Fitting an antibody to an acyl carrier protein

The chemical problem at this site is that oily and charged side chains lie close together. Leucine, isoleucine, methionine and phenylalanine share a largely helical surface with glutamate and aspartate, and a binder has to cover the greasy groups without stranding the charges away from water. Our target is an acyl carrier protein from Streptomyces, and our binder is an antibody Fv. Every structure and binding outcome here is computed, not measured.

The target sequence is: MTTDPTAMRILAEITAMLVQTVGDEFLLAEEVTFDTTFNEDLALESIEFVALAELLRQRYGAAADLISFLAEKDMEEILALTVGDLVAHISGTPVSAPAA

The starting antibody is: VH: QVQLLESGGKLVKPGGSLRLSCAASGFTNSPRSMIWIRQAPGKGLEWISYIGKSGKVMIYADSLMGRFTISRDNAKNSLYLQMNSLRTEDTAVYYCARQEVYINSDGALAFTLEHWGQGTLVTVSS VL: DIVMTQSPLSLPVTPGEPASISCRSSQSLLFFNGNDQFEWYLQKPGQSPQLLIYLASNRASGVPDRFSGSGSGTDFTLKISRVEAEDAGVYYCMQSVEIPRTFGGGTKVEIK

Predicted starting complex, target first:
């Protein structure tokens, strides 16, 4: 698959949010990829999860907030959730746009 | 007002087949994943099978050895369990349950079984 | 599969007395957001199971204050501060950190 420049930019932005939230002594930016899982690779603390949700809302608006995104998913999807899934959601999230 | 109602439980001979149904009514949100759970007389609860909201992901307890098939029809708000090659140890009350995904602004994320049917009894006996 | 081990198996209790039920999991139940994906259910005689506690310590809607859950990781406890007659039944712990979900063997609470 070709690498989408918009997806790469969003990955870099989310990576910066993750490092800001967790701290660069625990997470290095080059460790985060589209395949990085929330459950197994990141394992955020509750406060870090909430902080990430706030950063996403500030940067991408209410339509891209993490809580709305997760509320749509089944348990098996959340168990396997990756940073790439979040990037795809953000790049495809319309602001008041018609249904696709 | 929300309800899950299992049906189809009856007496069946060993080696026989039976199809259980679970009808959902009163739910106003999108389809959710569903679970079959059984309870042998005087025993504990045993998870049997899971099906995702779209019906495309299906997961089974290893103890079933491929004898059961879970399915759903979202147009009919119905969940099914096809049980084949039944054995006496399959005798149980079979429950369907709907899994809720709860999430709030404080970061809580839970997968709860708030809604259970009343159960349907399957008896496997000669 | 995650094994859930409950104790005791049977718990006779005098009305008004406290009760305590333990559950241990074979591996950590902490989820990626820091929540413990752990629940307590009560099955009253002749009824379907009902949710009591989710995320280890949160009471479900309509559950009385006398029920409290605690613990994290692998060790969890349900306490009933003053047992009442309607509390009789079998209590089950359950993990929701992975599929398949698994239950403890149950604790039968009997009112003497």
């Amino acid at each position: 698959m070709t690498t989408d420049p918009t997806a790469m930019r969003i990955l870099a932005e989310i990576t910066a949010m993750l490092v800001q939230t967790v701290g660069d002594e625990f997470l290095l930016a080059e460790e985060v990829t589209f395949d990085t899982t929330f459950n197994e690779d990141l394992a955020l603390e509750s406060i870090e999860f909430v902080a990430l949700a706030e950063l996403l809302r500030q940067r991408y608006g209410a339509a891209a907030d993490l809580i709305s995104f997760l509320a749509e998913k089944d348990m098996e999807e959340i168990l396997a959730l990756t940073v790439g899934d979040l990037v795809a959601h953000i790049s495809g999230t319309p602001v008041s746009a018609p249904a696709a | 007002q929300v309800q899950l109602l299992e049906s189809g439980g009856k007496l069946v001979k060993p080696g026989g087949s039976l199809r259980l149904s679970c009808a959902a009514s009163g739910f106003t949100n999108s389809p959710r994943s569903m679970i079959w759970i059984r309870q042998a007389p005087g025993k504990g609860l045993e998870w049997i099978s899971y099906i995702g909201k779209s019906g495309k992901v299906m997961i089974y307890a290893d103890s079933l050895m491929g004898r059961f098939t879970i399915s759903r029809d979202n147009a009919k708000n119905s969940l099914y369990l096809q049980m084949n090659s039944l054995r006496t140890e399959d005798t149980a009350v079979y429950y369907c349950a709907r899994q809720e995904v709860y999430i709030n602004s404080d970061g809580a994320l839970a997968f709860t079984l708030e809604h259970w049917g009343q159960g349907t009894l399957v008896t496997v006996s000669s | 599969d995650i094994v859930m081990t409950q104790s005791p198996l049977s718990l006779p209790v005098t009305p008004g007395e406290p009760a305590s039920i333990s559950c241990r999991s074979s591996q950590s139940l902490l989820f990626f957001n820091g929540n413990d994906q752990f629940e307590w259910y009560l099955q009253k005689p002749g009824q379907s199971p009902q949710l009591l506690i989710y995320l280890a310590s949160n009471r479900a809607s309509g559950v009385p204050d006398r029920f409290s859950g605690s613990g994290s990781g692998t060790d969890f406890t349900l306490k009933i501060s003053r047992v009442e007659a309607e509390d009789a039944g079998v209590y089950y712990c359950m993990q929701s950190v992975e599929i398949p979900r698994t239950f403890g063997g149950g604790t039968k609470v009997e009112i003497k």

Numbering runs sequentially along each chain, without a standard antibody scheme. Antibody residues carry HC or LC, for heavy or light chain, and unlabelled residues belong to the target. At the outset, CDR-H2 faces the acidic stretch around D74 and E76, CDR-H3 lies against I67, L70, M75 and I78, and CDR-L1 reaches N39, L44 and F49. Each round mutates the parent sequence, meaning the best design so far, and is compared with it.

We begin with HC I103V, in CDR-H3, and the predicted outcome is a gain of affinity. Isoleucine rests against I67, L70 and A71, and valine reaches the same residues with one carbon fewer. The contacts don't explain the gain, though the smaller side chain may fit this helix more comfortably. The valine joins the parent sequence.

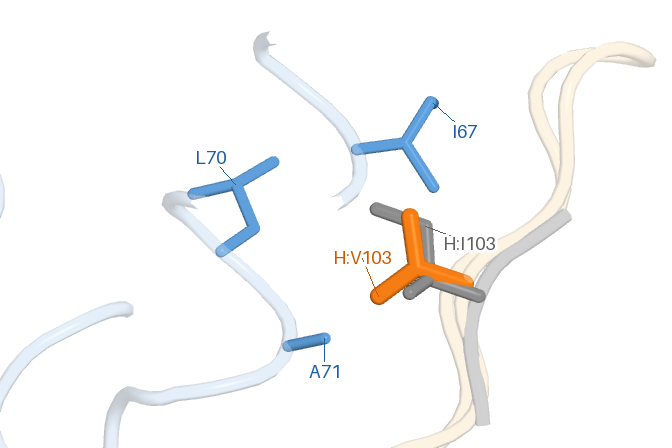
HC I103V beside target I67, L70 and A71, with the old side chain in gray, the new one in orange and the target in blue. Here and below, any dashes link polar atoms that lie close in one sampled model; the text counts only contacts that most of the models share.

Round two combines HC G107F, LC N33G and LC R101L, and our model suggests that they greatly enhance recognition of the target. In CDR-H3, glycine only grazes the surface, whereas phenylalanine spreads across F49, V50, A53, L66, I67 and L70. In CDR-L3, leucine settles against M75, which arginine hardly reached. In CDR-L1, LC G33 gives up the asparagine's contact with F49 and backbone hydrogen bond to S46, and takes over from its neighbours in bonding to the L44 backbone. Elsewhere, HC K53 gains a salt bridge to E77, and the backbones of HC S33 and HC D106 bond to D74 and S46. Burying more hydrophobic surface is a plausible reason, but we can't divide the credit. All three mutations are carried forward.

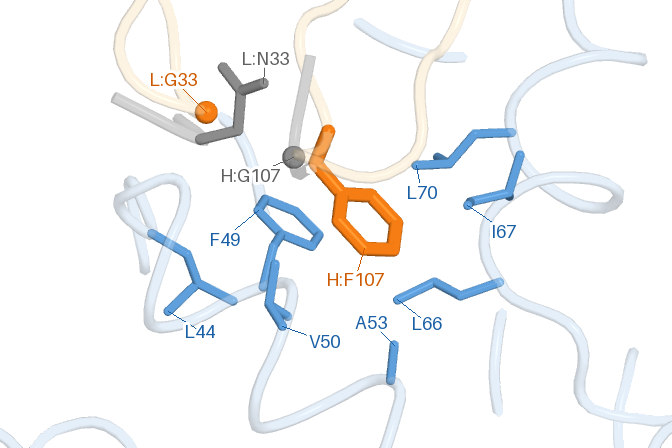
HC G107F and LC N33G with target L44, F49, V50, A53, L66, I67 and L70.

Under HC Y50F, in CDR-H2, predicted binding is far worse. The tyrosine lies against E76 and hydrogen bonds to both its side chain and its backbone. Phenylalanine keeps the ring but lacks the hydroxyl, and the variant has no reliable modelled position on the target. That hydroxyl appears to be an anchor, and we keep it.

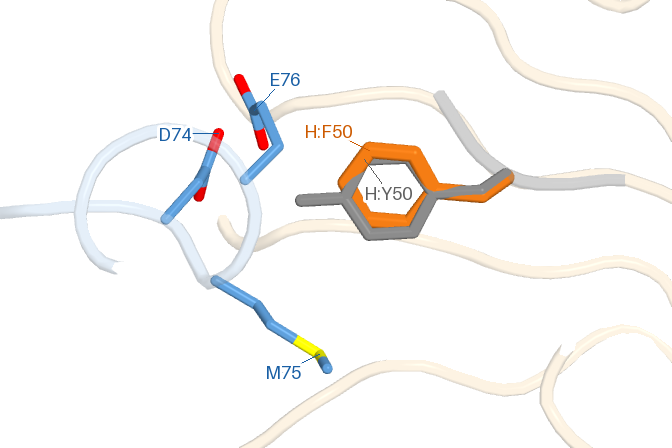
HC Y50F, laid onto the parent's pose, with target D74, M75 and E76.

Round four is HC Q99R, in CDR-H3, and the prediction is a large loss of affinity. Glutamine sits against M75, and with arginine the model cannot place the antibody with confidence. A positive charge sounds attractive for an acidic target, but the immediate partner here is methionine, which probably suits a shorter, neutral neighbour. Glutamine stays.

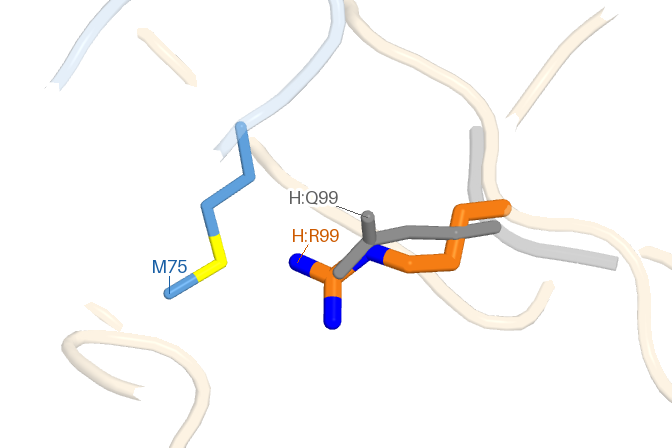
HC Q99R next to target M75.

Our model suggests that LC V97E, in CDR-L3, leaves recognition about the same. Both valine and glutamate only brush M75 and L79, so the new charge presumably remains in water. The parent sequence is unchanged.

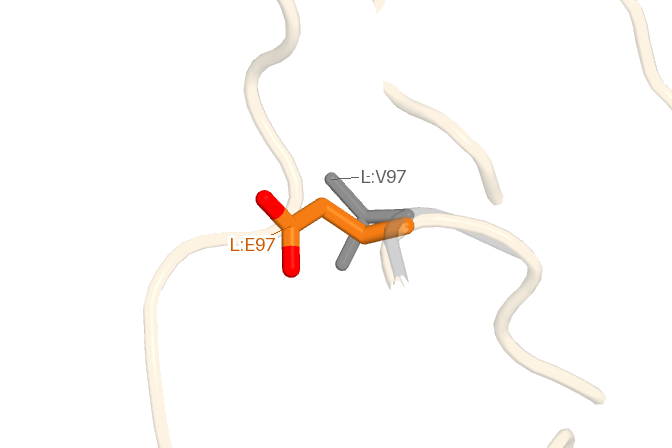
LC V97E, with no target residue close enough to draw.

With HC V103M, binding is expected to be much weaker. Methionine still meets I67 and L70 but loses valine's contact with A71. A long, flexible chain seems a poor substitute for a compact, branched one, even though both are hydrophobic. We stay with valine.

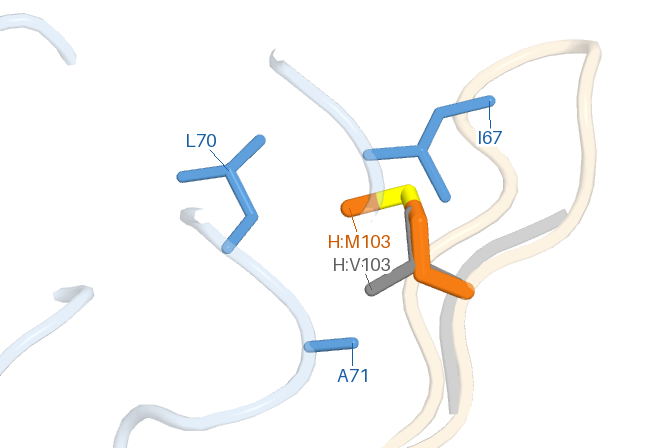
HC V103M with target I67, L70 and A71.

Round seven brings together HC G52Q, LC F31W and LC L101V, for a large predicted loss of affinity. In CDR-L1, tryptophan keeps the phenylalanine's contacts with I78 and L79 and adds a hydrogen bond to N39. LC V101 still touches M75, and in CDR-H2 glutamine, like glycine, only skims the acidic stretch. However, HC Y50 loses its bond to the E76 side chain, HC V103 leaves L70, and HC S33 bonds to D74 through its side chain instead of its backbone. The new bonds apparently don't pay for the disturbance. No single mutation can be blamed, and none is kept.

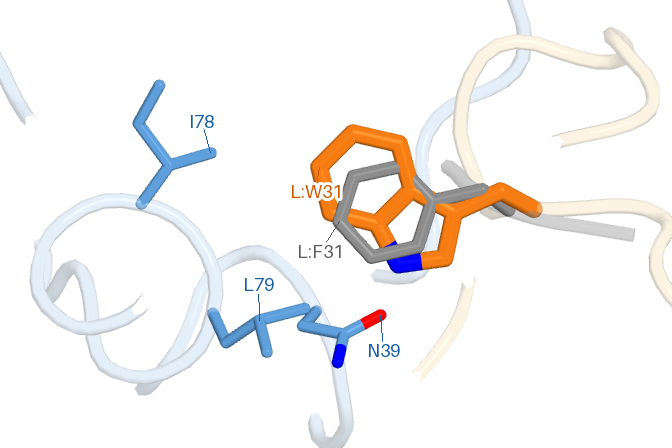
LC F31W with target N39, I78 and L79.

For HC V103Y, our model suggests sharply poorer recognition. The contacts with I67, L70 and A71 disappear, tyrosine finds no lasting partner, and the antibody docks differently. The ring is probably too bulky for this spot, so valine remains.

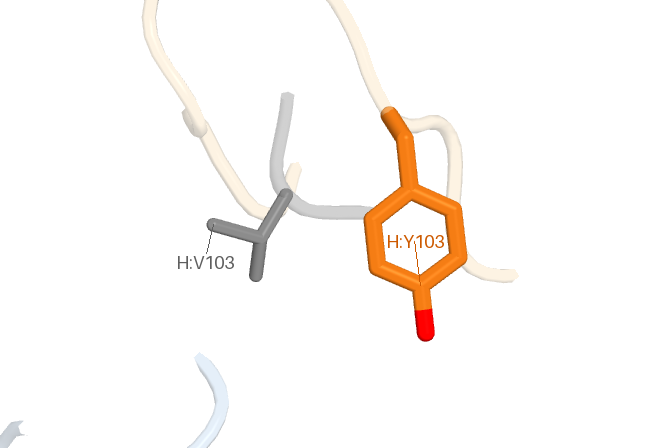
HC V103Y, with the parent laid onto the new pose and no target residue close enough to draw.

Under LC V97Y, predicted binding is essentially unaffected. Tyrosine, like valine, stays at the fringe of M75 and L79. This position accepts both an acid and an aromatic ring, which suggests that it contributes little. We keep the parent sequence.

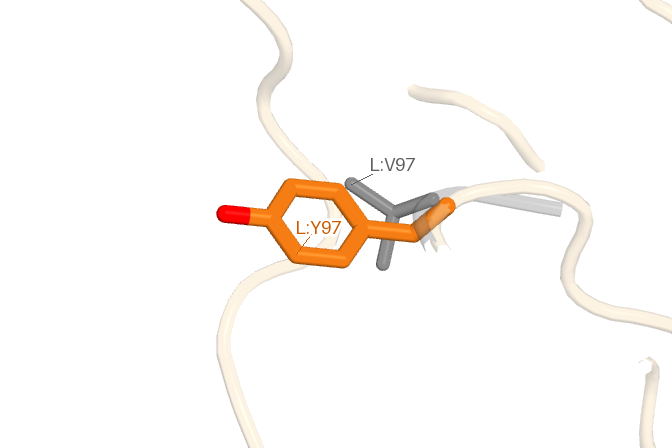
LC V97Y, with no target residue near enough to show.

Round ten makes three mutations in CDR-H3, HC V103I, HC N104E and HC F111Y, and the computed affinity falls steeply. Tyrosine keeps the phenylalanine's contacts with M75 and I78 and adds hydrogen bonds to the K73 and D74 backbone. Meanwhile, the restored isoleucine misses A71, HC S33 loses its backbone bond to D74, and LC F32 leaves A43. Glutamate, like asparagine, scarcely meets I67. The new hydroxyl may compete for D74, or the added acid may be unwelcome near an acidic protein, but this round can't separate the causes. All three are dropped.

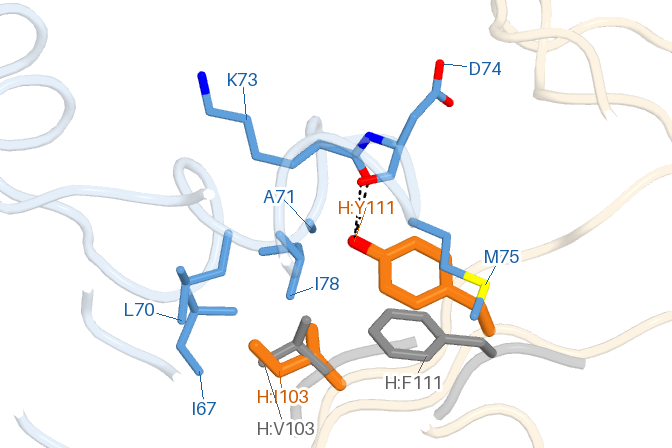
HC F111Y and HC V103I with target I67, L70, A71, K73, D74, M75 and I78.

Our model suggests that HC F111G severely hinders recognition. Glycine removes the ring that covers M75 and I78, and no convincing docking emerges. The phenylalanine likely supplies hydrophobic burial and may also brace the loop, so it stays.

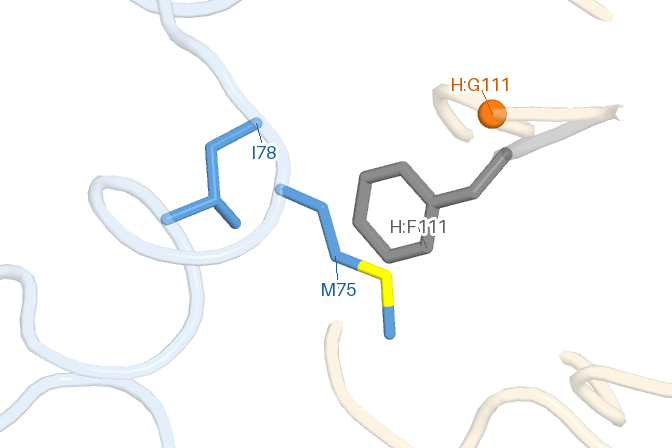
HC F111G, laid onto the parent's pose, with target M75 and I78.

Under LC F32M, in CDR-L1, binding is predicted to be better. Methionine retains the contacts with F38, N39, A43 and F49 and lets go of I78, while HC L109 gains contact with L70. A flexible side chain may follow this uneven surface better than a rigid ring and allow CDR-H3 to settle. This becomes the parent sequence.

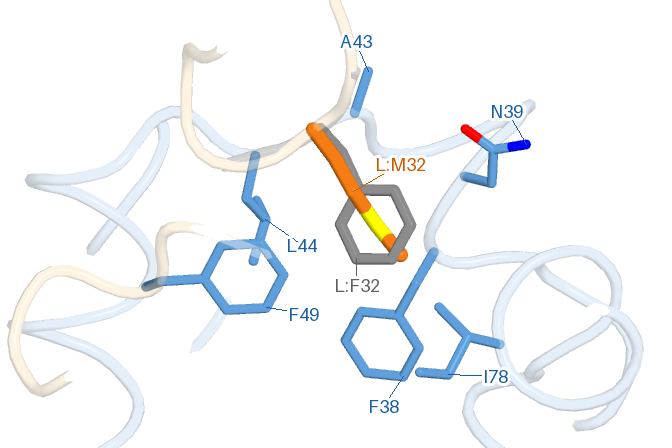
LC F32M with target F38, N39, A43, L44, F49 and I78.

Round thirteen is HC E100D, in CDR-H3, with no appreciable change in predicted affinity. Neither acid makes a persistent contact with the target, so shortening the side chain has little to alter. Glutamate stays.

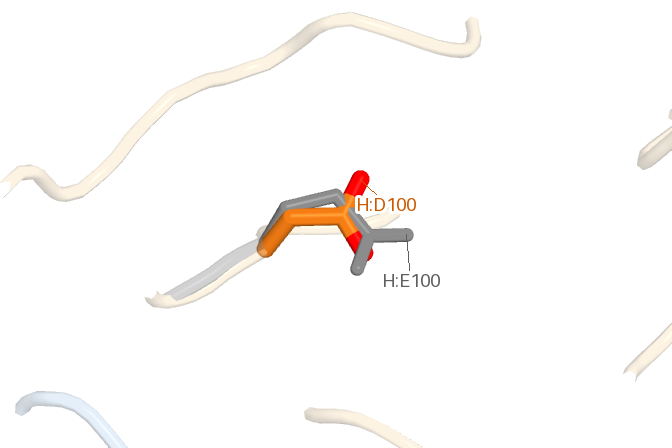
HC E100D, with no target residue close enough to draw.

With HC F107T, our model suggests a major setback in recognition. Of the broad patch under the phenylalanine, threonine reaches only F49. HC D106 also loses its bond to S46, HC L109 leaves L70, and HC S33 no longer rests on D74. This single mutation supports the idea that the ring matters in its own right and helps seat its neighbours. We retain it.

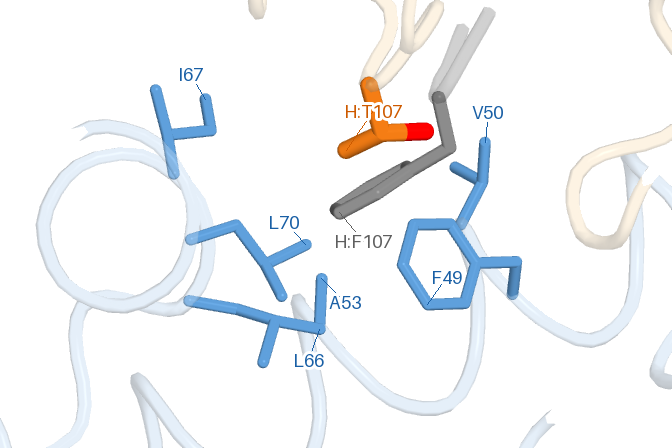
HC F107T with target F49, V50, A53, L66, I67 and L70.

Under HC Y50L, the expected binding is far weaker. Leucine hardly reaches E76 and cannot replace the tyrosine's hydrogen bonds. HC S33 makes new bonds to D74 and E76, apparently without compensating. As with phenylalanine, a purely hydrophobic residue seems ill suited to this glutamate, and tyrosine stays.

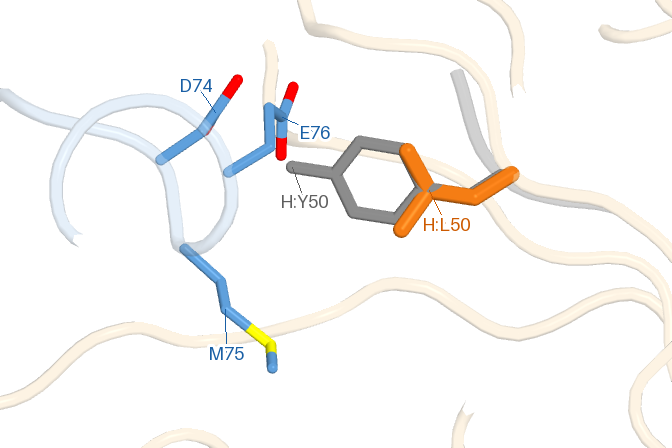
HC Y50L with target D74, M75 and E76.

Round sixteen is HC V57M, in CDR-H2, and predicted affinity is about level. Both side chains lean on E76, and the extra length finds no new partner. The parent sequence stands.

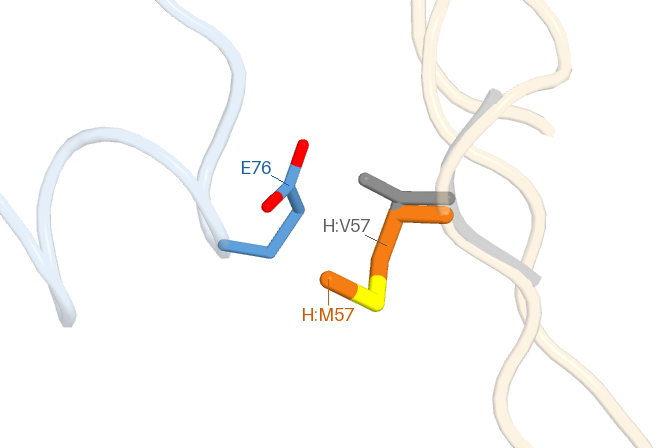
HC V57M beside target E76.

Our model suggests that HC M58S, LC G33A and LC E98Q together hinder recognition. Alanine keeps the backbone bond to L44 and adds contact with S46 and F49, but LC M32 loses A43 and HC L109 loses L70. HC position 58 in CDR-H2 stays clear of the target, and LC position 98 in CDR-L3 only grazes M75 and L79, before and after. The added methyl may nudge CDR-L1 out of place, though it isn't tested alone. None is carried forward.

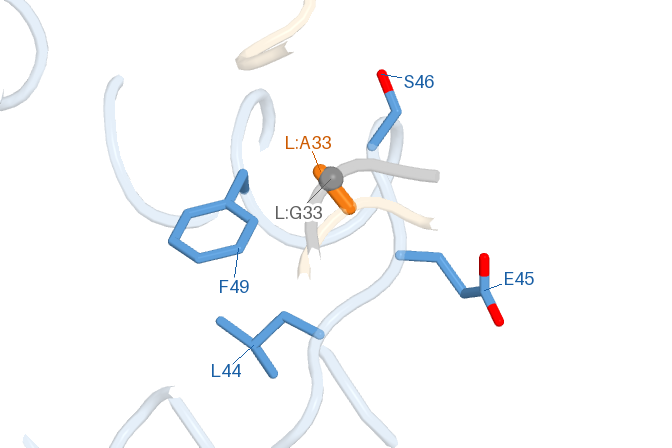
LC G33A with target L44, E45, S46 and F49.

Under HC F107N, modelled binding is much worse. Asparagine touches only I67, leaving the rest of the ring's patch uncovered. HC V103 slips from L70, and HC S33 and HC V101 stop resting on D74. Like threonine, it is probably too small and polar for this surface, and phenylalanine stays.

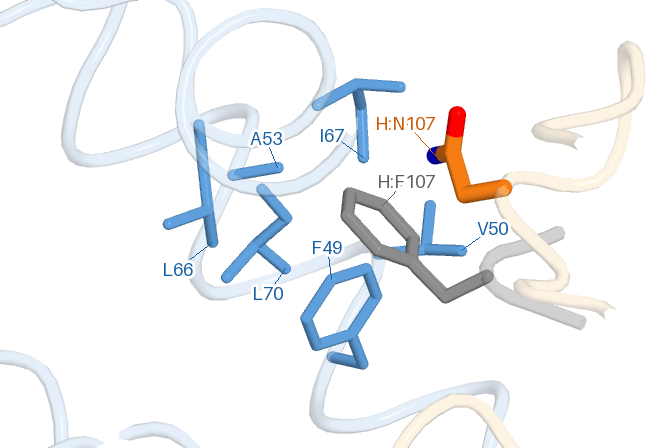
HC F107N with target F49, V50, A53, L66, I67 and L70.

The best design is therefore the one from round twelve, carrying HC I103V, HC G107F, LC N33G, LC R101L and LC F32M. It has a confidently modelled interface and is predicted to bind far better than the starting antibody.

Its sequence is: VH: QVQLLESGGKLVKPGGSLRLSCAASGFTNSPRSMIWIRQAPGKGLEWISYIGKSGKVMIYADSLMGRFTISRDNAKNSLYLQMNSLRTEDTAVYYCARQEVYVNSDFALAFTLEHWGQGTLVTVSS VL: DIVMTQSPLSLPVTPGEPASISCRSSQSLLFMGGNDQFEWYLQKPGQSPQLLIYLASNRASGVPDRFSGSGSGTDFTLKISRVEAEDAGVYYCMQSVEIPLTFGGGTKVEIK

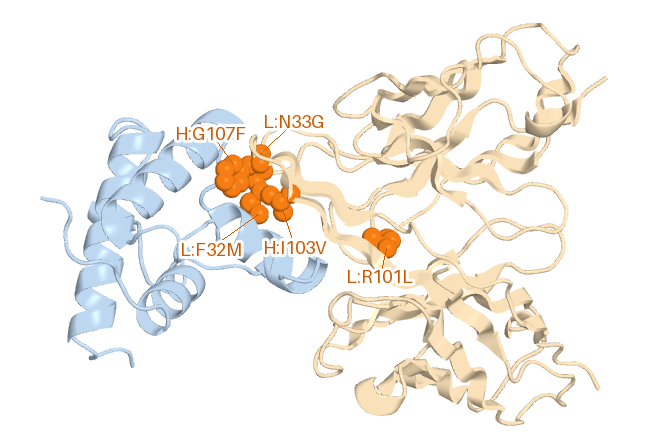
The whole final complex, with the target in pale blue, the antibody in pale orange and the side chains that differ from the start as orange spheres.

So what does this target want? The predictions favor a large hydrophobic ring at HC 107, over the patch formed by F49, V50, A53, L66, I67 and L70, with a compact valine at HC 103. They favor phenylalanine at HC 111 and glutamine at HC 99 against M75, and flexible methionine at LC 32 against F38 and F49. Glycine at LC 33 and leucine at LC 101 belong to the favored set, although neither is tested alone. Along the acidic stretch, they favor specific polar partners, above all the HC Y50 hydroxyl at E76, with HC K53 and HC S33 meeting E77 and D74 in the model.

The things to avoid are longer or bulkier side chains at HC 103, small polar ones at HC 107, arginine at HC 99, and losing the HC 111 ring or the HC 50 hydroxyl. The mutations tried at LC 97, HC 57 and HC 100 make little predicted difference, and an added hydrogen bond offers no assurance of a gain when established contacts are lost along the way.